# Side-chain requirements of an antibody Fv designed against a Massilia glutathione peroxidase

The surface that this antibody Fv covers on glutathione peroxidase from Massilia is made largely of loops, with contributions from helix and strands, and mixes hydrophobic side chains with charged ones. All structures and binding effects described here are computational predictions, and none has been measured.

Target sequence: MNDTATLPPLPDRLSIDPSSPFHNRDVFQHDIGIRFNDKDRTDVEEYCLSEGWIKVAAGKTLDRKGRPMLIKLKGKVEAFYK

Starting Fv: VH: QVQLQESGPGLVKPSETLSLTCTVSGFDASDVDIHWVRQAPGKGLEWLGVIQSSGSTTYNTPFTSRLTISVDTSKNQFSLKLSSVTAADTAVYYCARRGIMSINHWGQGTLVTVSS VL: EIVLTQSPDFQSVTPKEKVTITCRASQSVDFRLHWYQQKPDQSPKLLIKHAVVLLSGIPSRFSGSGSGTDFTLTINSLEAEDAATYYCQQDMILPVTFGQGTKLEIK

Here is the predicted structure of the unmutated complex.
């Protein structure tokens, strides 16, 4: 059982999708931030620190199934608790 | 700490323009998405629009001709203008910051009454 | 536009009872469905994001489930302080939309 004052370590790879193997409910009960190339991003769907990428929605574009189309952006990635 | 505070005139006459300011602290206005939501007395929540960190705006369809959302990053302020108001625009107006997954910080709201 | 329809609109409940509120989307919102609590004269308060993720500081009696078009907010053992109006909200597709709300009152 997690202590509410204790923050779990931020993983190397993390996805907001609850069905993803990289999802982590213990992390997401807290507010996190993602900085990409030194700018805060609020549109990050998944990140990987070691490989240096984020996945974001491509604007307002949806695929044929009505889901956001995702693109991978390579660069410097930082994750942190707010 | 993250804070959002709405401010505005309280009373606006019909046909005039409603102008609101959302002053933010604890984060840089250039780094966030800010949503505007209103709630008529005794009614549900109605989304008005968003200004994204890129500066891009999207407005809810009924408001596209009357609504302008903007940001002044030097003042850490967001603004909402709604033109040609009627009594139907009487509501509590909220600004809210979207986090990674959801809208997670709301201002306390400000009531705007449209009355002669 | 995605319409969110909550059920019921209103429920009068006894403390300690299990309460279930549903939200049905007019088309799939995948997992991008959130639940808010709003007490009189207060701003909405986020309880659950992405259908199932309970926020820190929210009592564990609250839980969420569902995906796609059918979602449920559950309060396992109602407390008096849970009397409030509850809204679901989607941000899969702009415009952001809210359910019409479910008002819970204590019997």
């Amino acid at each position: 059982m997690n202590d509410t004052a204790t923050l779990p370590p931020l993983p190397d790879r993390l996805s907001i999708d609850p069905s993803s193997p990289f999802h982590n409910r213990d992390v997401f009960q807290h507010d996190i931030g993602i900085r990409f190339n030194d700018k805060d991003r609020t549109d990050v769907e998944e990140y990987c620190l070691s490989e240096g990428w984020i996945k974001v929605a491509a604007g307002k574009t949806l695929d044929r199934k009505g889901r956001p189309m995702l693109i991978k952006l390579k660069g410097k990635v930082e994750a942190f608790y707010k | 700490q993250v804070q959002l505070q709405e401010s505005g005139p309280g009373l606006v006459k019909p046909s005039e323009t409603l102008s609101l300011t959302c002053t933010v602290s604890g984060f840089d206005a250039s780094d966030v998405d800010i949503h505007w939501v209103r709630q008529a007395p005794g009614k549900g929540l109605e989304w008005l629009g968003v200004i994204q960190s890129s500066g891009s705006t999207t407005y809810n369809t009924p408001f596209t001709s009357r609504l302008t959302i903007s940001v002044d990053t030097s003042k850490n302020q967001f603004s909402l203008k709604l033109s040609s108001v009627t009594a139907a625009d009487t509501a509590v107006y909220y600004c809210a910051r979207r986090g990674i997954m959801s809208i997670n910080h709301w201002g306390q709201g400000t009531l705007v009454t449209v009355s002669s | 536009e995605i319409v969110l329809t909550q059920s019921p609109d209103f429920q009068s409940v006894t403390p300690k009872e299990k309460v279930t509120i549903t939200c049905r989307a007019s088309q799939s919102v995948d997992f991008r469905l959130h639940w808010y609590q709003q007490k009189p004269d207060q701003s909405p308060k986020l309880l659950i994001k992405h259908a199932v993720v309970l926020l820190s500081g929210i009592p564990s009696r609250f839980s969420g489930s569902g995906s796609g078009t059918d979602f449920t907010l559950t309060i396992n053992s109602l407390e008096a302080e849970d009397a409030a109006t509850y809204y679901c909200q989607q941000d899969m597709i702009l415009p952001v939309t809210f359910g019409q709300g479910t008002k819970l009152e204590i019997k």

Numbering is sequential along each chain, without an antibody scheme. Each design is made from, and compared with, the best one so far, called the parent sequence.

## 1. Light p.Phe31His + p.Ser56Arg

Light Phe31, in CDR-L1, rests on target Ile16, Asp17 and Pro18, while light Ser56, in CDR-L2, shares a backbone hydrogen bond with target Gln29. Predicted affinity falls sharply, and the parent sequence stays. The histidine keeps only target Pro18, and the arginine grazes target Gln29 and His30 without that bond. Light Arg32 and Val52 also lose packing. Either mutation could be responsible.

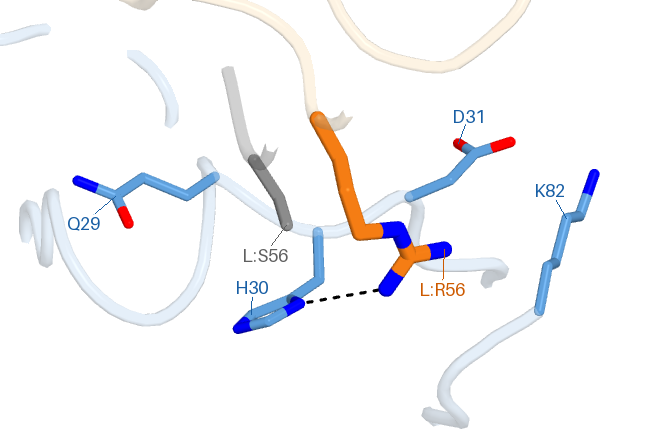
Light p.Ser56Arg near target Gln29 and His30, with the old side chain gray, the new one orange and target residues blue. Dashes in these pictures mark polar contacts in a single prediction; a bond that most other predictions lack is treated as absent in the text.

## 2. Heavy p.Ile100Leu

Heavy Ile100, in CDR-H3, lies against target Ile32, Ile34 and Thr42. Against the parent sequence, this design wins on predicted binding and is carried forward. Leucine keeps these contacts and adds target Val44, although light His50 loses its hydrogen bond to target Ile16. Branching farther from the backbone probably suits this hydrophobic patch.

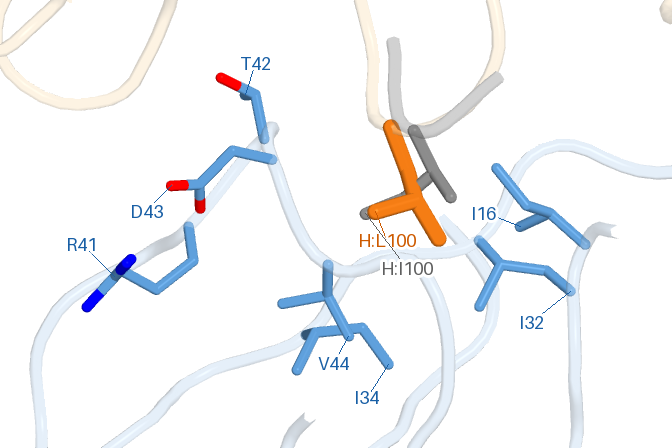
Heavy p.Ile100Leu among target Ile32, Ile34, Thr42 and Val44.

## 3. Light p.Asp30Met + p.Phe31Ile

Light Asp30 touches target Arg67 and sits near the similarly charged target Asp17, while light Phe31 covers target Ile16 to Pro18. Put simply, the Fv is predicted to stick far less tightly, and neither mutation is kept. The complex cannot be modelled reliably, so contacts offer no explanation.

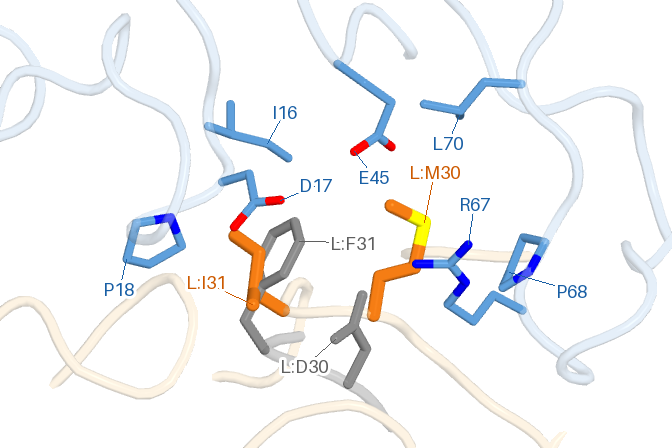
Light p.Asp30Met + p.Phe31Ile near target Ile16, Asp17, Pro18 and Arg67.

## 4. Heavy p.Leu100Phe

Heavy Leu100 contacts target Ile32, Ile34, Thr42 and Val44. Computed affinity is essentially flat, so leucine remains. The ring gains target Ile16 and Phe28 but leaves Thr42, while heavy Met101 trades target Phe28 for Asp43 and a backbone bond with Thr42. These gains and losses may cancel.

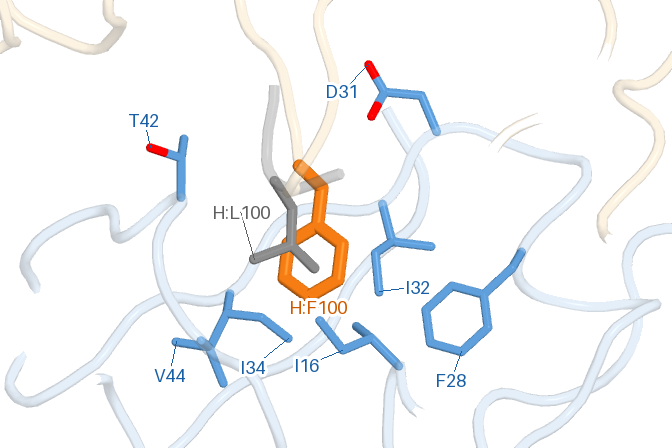
Heavy p.Leu100Phe among target Ile16, Phe28, Ile32, Ile34 and Val44.

## 5. Heavy p.Asp31His + p.Leu100Trp

Heavy Asp31, in CDR-H1, lies against another acid, target Asp40, and heavy Leu100 occupies the hydrophobic patch. The design roughly ties with the parent sequence on predicted binding and is not adopted. Histidine still touches target Asp40. Tryptophan retains leucine's contacts, adds target Leu14, Ile16, Phe28 and Tyr47, and hydrogen-bonds to the backbone of target Val44. The patch seems to accept bulk without rewarding it, unless the mutations offset each other.

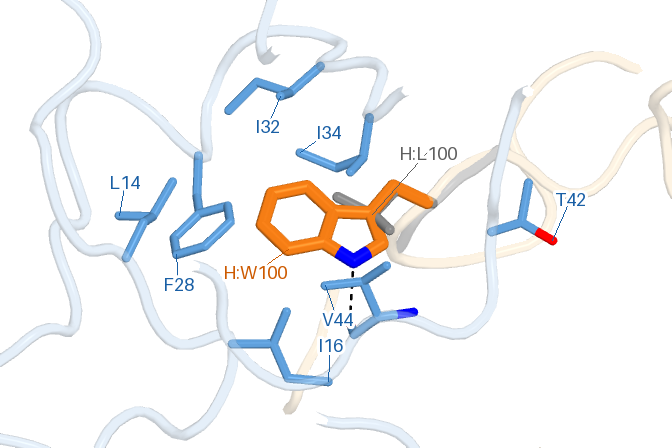
Heavy p.Leu100Trp among target Leu14, Ile16, Phe28, Ile32 and Val44.

## 6. Heavy p.Asp31His + p.Arg97Met

Heavy Asp31 adjoins target Asp40, and heavy Arg97, in CDR-H3, forms a salt bridge with target Asp31 near target Lys82. This Fv is expected to hold less tightly and is set aside. Histidine hydrogen-bonds to target Asp40, but methionine only brushes target Lys82. The missing salt bridge is a plausible cause, even though heavy His105 now bonds to target Asp31, but neither mutation is tested alone.

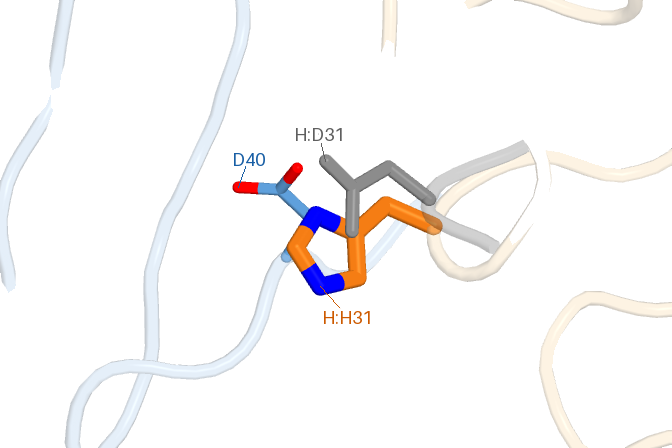
Heavy p.Asp31His beside target Asp40.

## 7. Heavy p.Asp28Ser + light p.Phe31Trp

Heavy Asp28, in CDR-H1, has no lasting target contact, whereas light Phe31 covers target Ile16, Asp17 and Pro18. Predicted affinity rises, and both mutations enter the parent sequence. Tryptophan covers the same loop and reaches target Glu45, while serine remains unengaged. Heavy Leu100 gains target Ile16, and heavy Met101 exchanges target Phe28 for Asp43 and a backbone bond with Thr42. Light Asp30 no longer lies close to target Asp17. The broader ring is the likelier contributor, although removing a negative charge may also help.

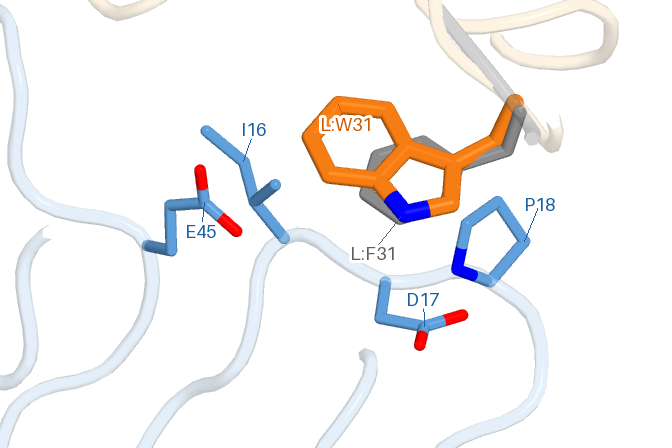
Light p.Phe31Trp beside target Ile16, Asp17, Pro18 and Glu45.

## 8. Heavy p.Asp33Asn + p.Ser53Arg

Neither heavy Asp33, in CDR-H1, nor heavy Ser53, in CDR-H2, consistently touches the target. Against the parent sequence, the pair loses heavily on modelled binding and is dropped. Asparagine skims target Thr42 and Asp43, and arginine presses against target Arg41. Heavy Arg98 loses its bond to the backbone of target Thr42, and light Trp31 and Val52 lose some packing. Repulsion from target Arg41 may unsettle the wider interface.

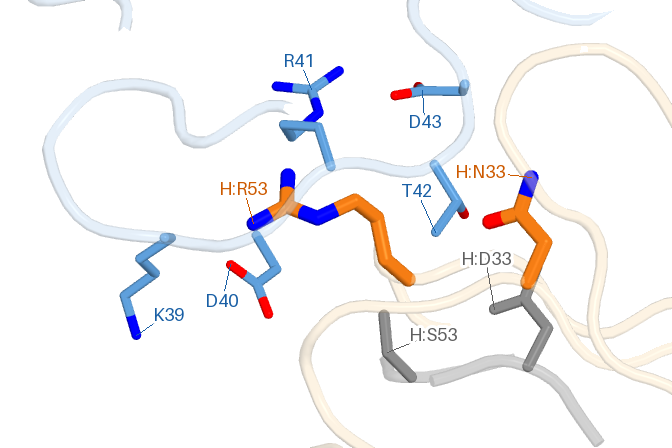
Heavy p.Asp33Asn + p.Ser53Arg near target Arg41, Thr42 and Asp43.

## 9. Heavy p.Leu100Ile + light p.Ser56Arg

Heavy Leu100 now contacts target Ile16, Ile32, Ile34, Thr42 and Val44, and light Ser56 meets target Gln29. In short, the predicted grip is much weaker, and the parent sequence stands. Isoleucine gives up target Ile16 and Val44, and heavy Met101 loses its backbone bond. Arginine keeps the backbone bond with target Gln29 but leans on His30 instead. Design 2 suggests that isoleucine bears some of the cost, while arginine's share is unresolved.

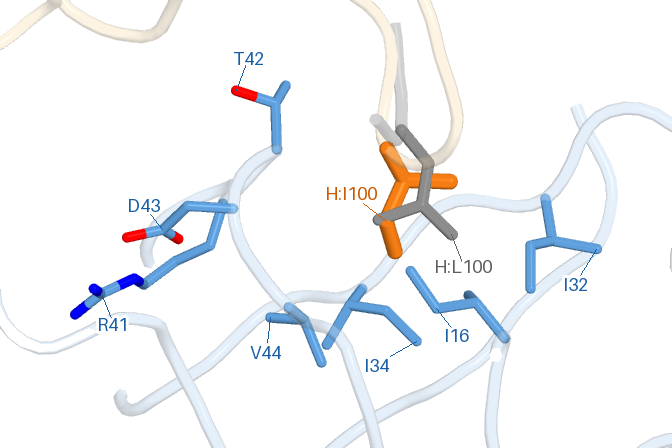
Heavy p.Leu100Ile among target Ile16, Ile32, Ile34 and Val44.

## 10. Heavy p.Asn104His + light p.Trp31Asn

Heavy Asn104, in CDR-H3, hydrogen-bonds to target Asp31, and light Trp31 spans target Ile16 to Pro18 and Glu45. Computed affinity drops steeply, and the design is discarded. No dependable placement emerges, so the new contacts are unknown. Loss of the aromatic surface is one possible cause, consistent with designs 1 and 3.

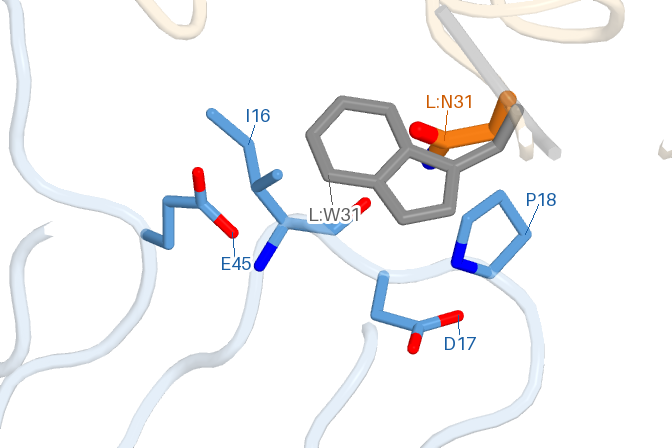
Light p.Trp31Asn, laid onto the pose of the parent sequence, near target Ile16, Asp17, Pro18 and Glu45.

## 11. Heavy p.Arg98Ala + p.Met101Ala

Both CDR-H3 residues hydrogen-bond to target Thr42, and heavy Met101 also lies against target Ile16, Asp43 and Glu45. The design is predicted to lose to the parent sequence by a wide margin and is not retained. The alanines make only glancing contact, and heavy Leu100 loses target Ile34 and Thr42. Shortening both side chains probably removes packing and loosens the loop.

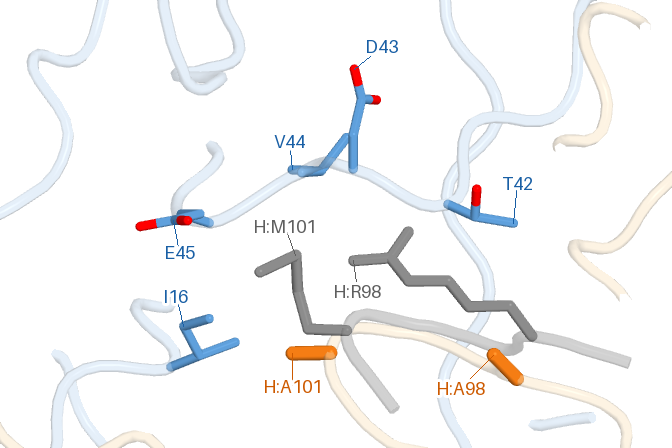
Heavy p.Arg98Ala + p.Met101Ala near target Ile16, Thr42, Asp43 and Glu45.

## 12. Heavy p.Arg98Met + light p.Arg32Lys

Heavy Arg98 bonds to target Thr42, while light Arg32, in CDR-L1, forms a salt bridge with target Glu45 and touches Pro68. Put simply, the modelled Fv sticks far less tightly, and the parent sequence stays. Lysine keeps the bridge but loses target Pro68, and methionine scarcely reaches target Thr42. Heavy Asp33 and Leu100 gain hydrogen bonds to that threonine, yet the leucine loses its packing against target Ile32, Ile34 and Thr42, which may explain the decline.

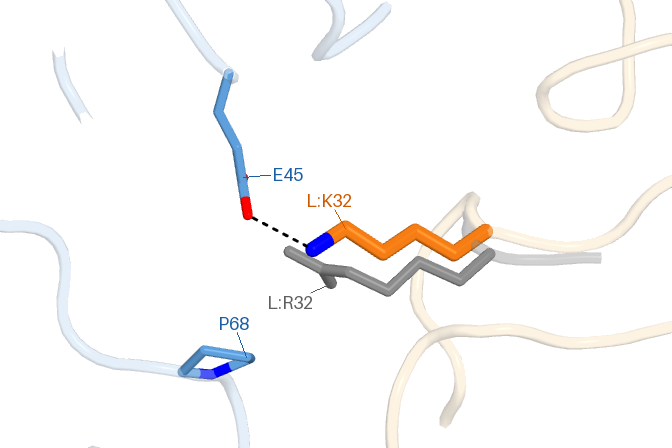
Light p.Arg32Lys beside target Glu45 and Pro68.

## 13. Light p.Arg32Lys

Light Arg32, the partner of target Glu45 and Pro68, now changes alone. Predicted affinity is about level, and arginine is retained. Lysine again preserves the salt bridge without touching the proline, so positive charge appears sufficient. This implicates heavy p.Arg98Met, alone or in combination, in the outcome of design 12.

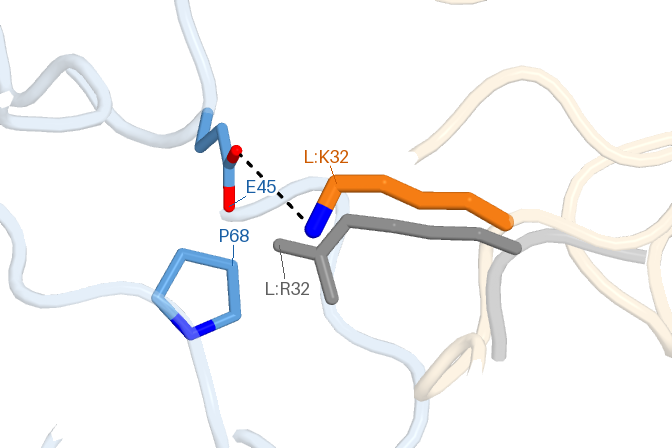
Light p.Arg32Lys with target Glu45 and Pro68.

## 14. Heavy p.Gly99Ser

Heavy Gly99, in CDR-H3, makes marginal contact with target Thr42. Against the parent sequence, serine loses on computed binding and is not kept. It hydrogen-bonds to target Asp31, and heavy Asp33 gains a bond to target Thr42. These gains do not explain the loss; perhaps the loop prefers a conformation that glycine adopts more easily.

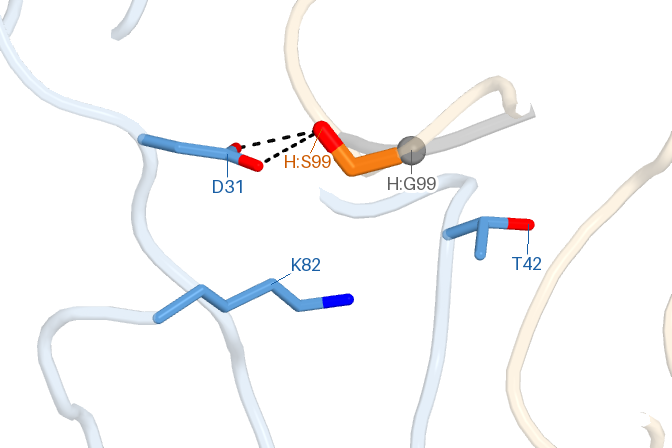
Heavy p.Gly99Ser near target Asp31, Thr42 and Lys82.

## 15. Heavy p.Arg98Glu + p.Met101Leu

Heavy Arg98 and Met101 both bond to target Thr42, with the methionine also touching target Ile16, Asp43 and Glu45. The Fv is expected to hold much less tightly, and the pair is rejected. Leucine preserves the packing but not the backbone bond, and glutamate makes no stable contact. A negative charge may be unwelcome near target Asp40 and Asp43, although the two effects cannot be separated.

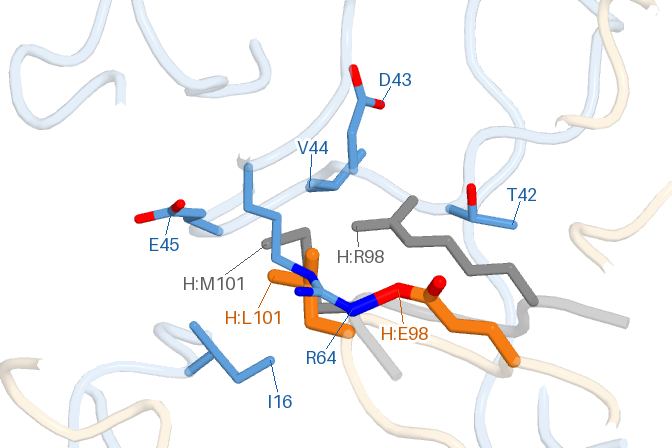
Heavy p.Arg98Glu + p.Met101Leu near target Ile16, Thr42, Asp43 and Glu45.

## 16. Heavy p.Arg98Gln + light p.Ile93Leu

Heavy Arg98 hydrogen-bonds to target Thr42, whereas light Ile93, in CDR-L3, has no persistent contact in the parent sequence. Predicted affinity goes up, and both mutations are carried forward. Glutamine rests against target Thr42 without hydrogen bonding, and leucine stays unengaged. Arginine's bonds therefore seem dispensable, but the contacts neither explain the gain nor assign it to one mutation.

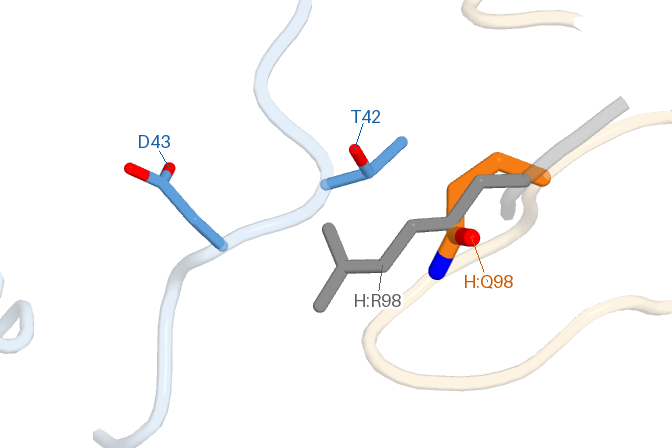
Heavy p.Arg98Gln beside target Thr42 and Asp43.

## 17. Heavy p.Gly99Asn

Heavy Gly99 still only brushes target Thr42. Against the parent sequence, this design loses on predicted binding, so glycine stays. Asparagine settles against target Thr42, while heavy Leu100 exchanges its packing with target Ile32, Ile34 and Thr42 for contact with Asp43 and a backbone bond to Thr42. As with serine, a side chain here may distort the loop.

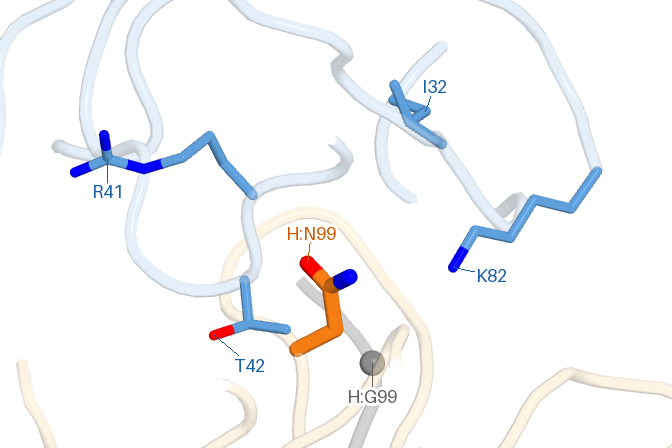
Heavy p.Gly99Asn near target Ile32, Arg41, Thr42 and Lys82.

## The resulting Fv and what the predictions favor

Design 16 is the best overall, combining heavy p.Asp28Ser + p.Arg98Gln + p.Ile100Leu with light p.Phe31Trp + p.Ile93Leu. Its predicted binding is far better than that of the starting Fv, and its interface is modelled with confidence.

Final Fv: VH: QVQLQESGPGLVKPSETLSLTCTVSGFSASDVDIHWVRQAPGKGLEWLGVIQSSGSTTYNTPFTSRLTISVDTSKNQFSLKLSSVTAADTAVYYCARQGLMSINHWGQGTLVTVSS VL: EIVLTQSPDFQSVTPKEKVTITCRASQSVDWRLHWYQQKPDQSPKLLIKHAVVLLSGIPSRFSGSGSGTDFTLTINSLEAEDAATYYCQQDMLLPVTFGQGTKLEIK

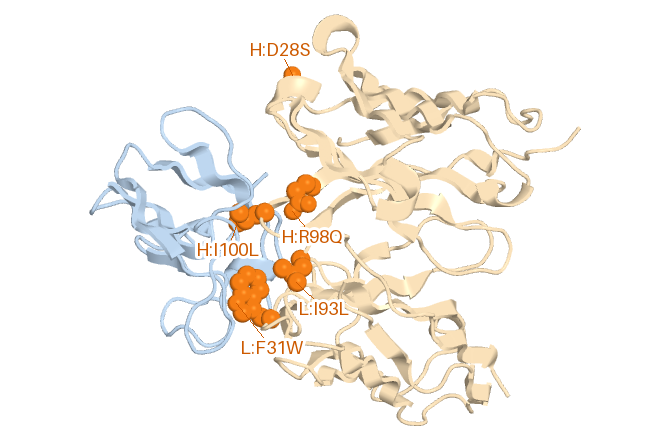
The whole final complex, with the target pale blue, the Fv pale orange and side chains that differ from the start as orange spheres.

In CDR-H3, the predictions favor a hydrophobic side chain at heavy position 100 that reaches target Val44 as well as Ile32 and Ile34. Leucine suffices, and aromatic rings bring no clear gain. The favored neighbours are heavy Gly99, heavy Met101 with its backbone bond to target Thr42, and glutamine or arginine at heavy position 98. At light position 31 they favor a large aromatic ring over target Ile16 to Pro18, although this position never changes alone.

Around this core, the favored designs keep positive partners for target acids: heavy Arg97 for target Asp31, and arginine or lysine at light position 32 for target Glu45. They also retain the hydrogen bonds of heavy Asn104 and light Ser56.

The predictions disfavor isoleucine at heavy position 100 and serine or asparagine at heavy position 99. Paired mutations also caution, less certainly, against alanine, methionine or glutamate at heavy position 98, and against arginine at heavy position 53 or light position 56. Added contacts alone are a poor guide to predicted binding on this surface.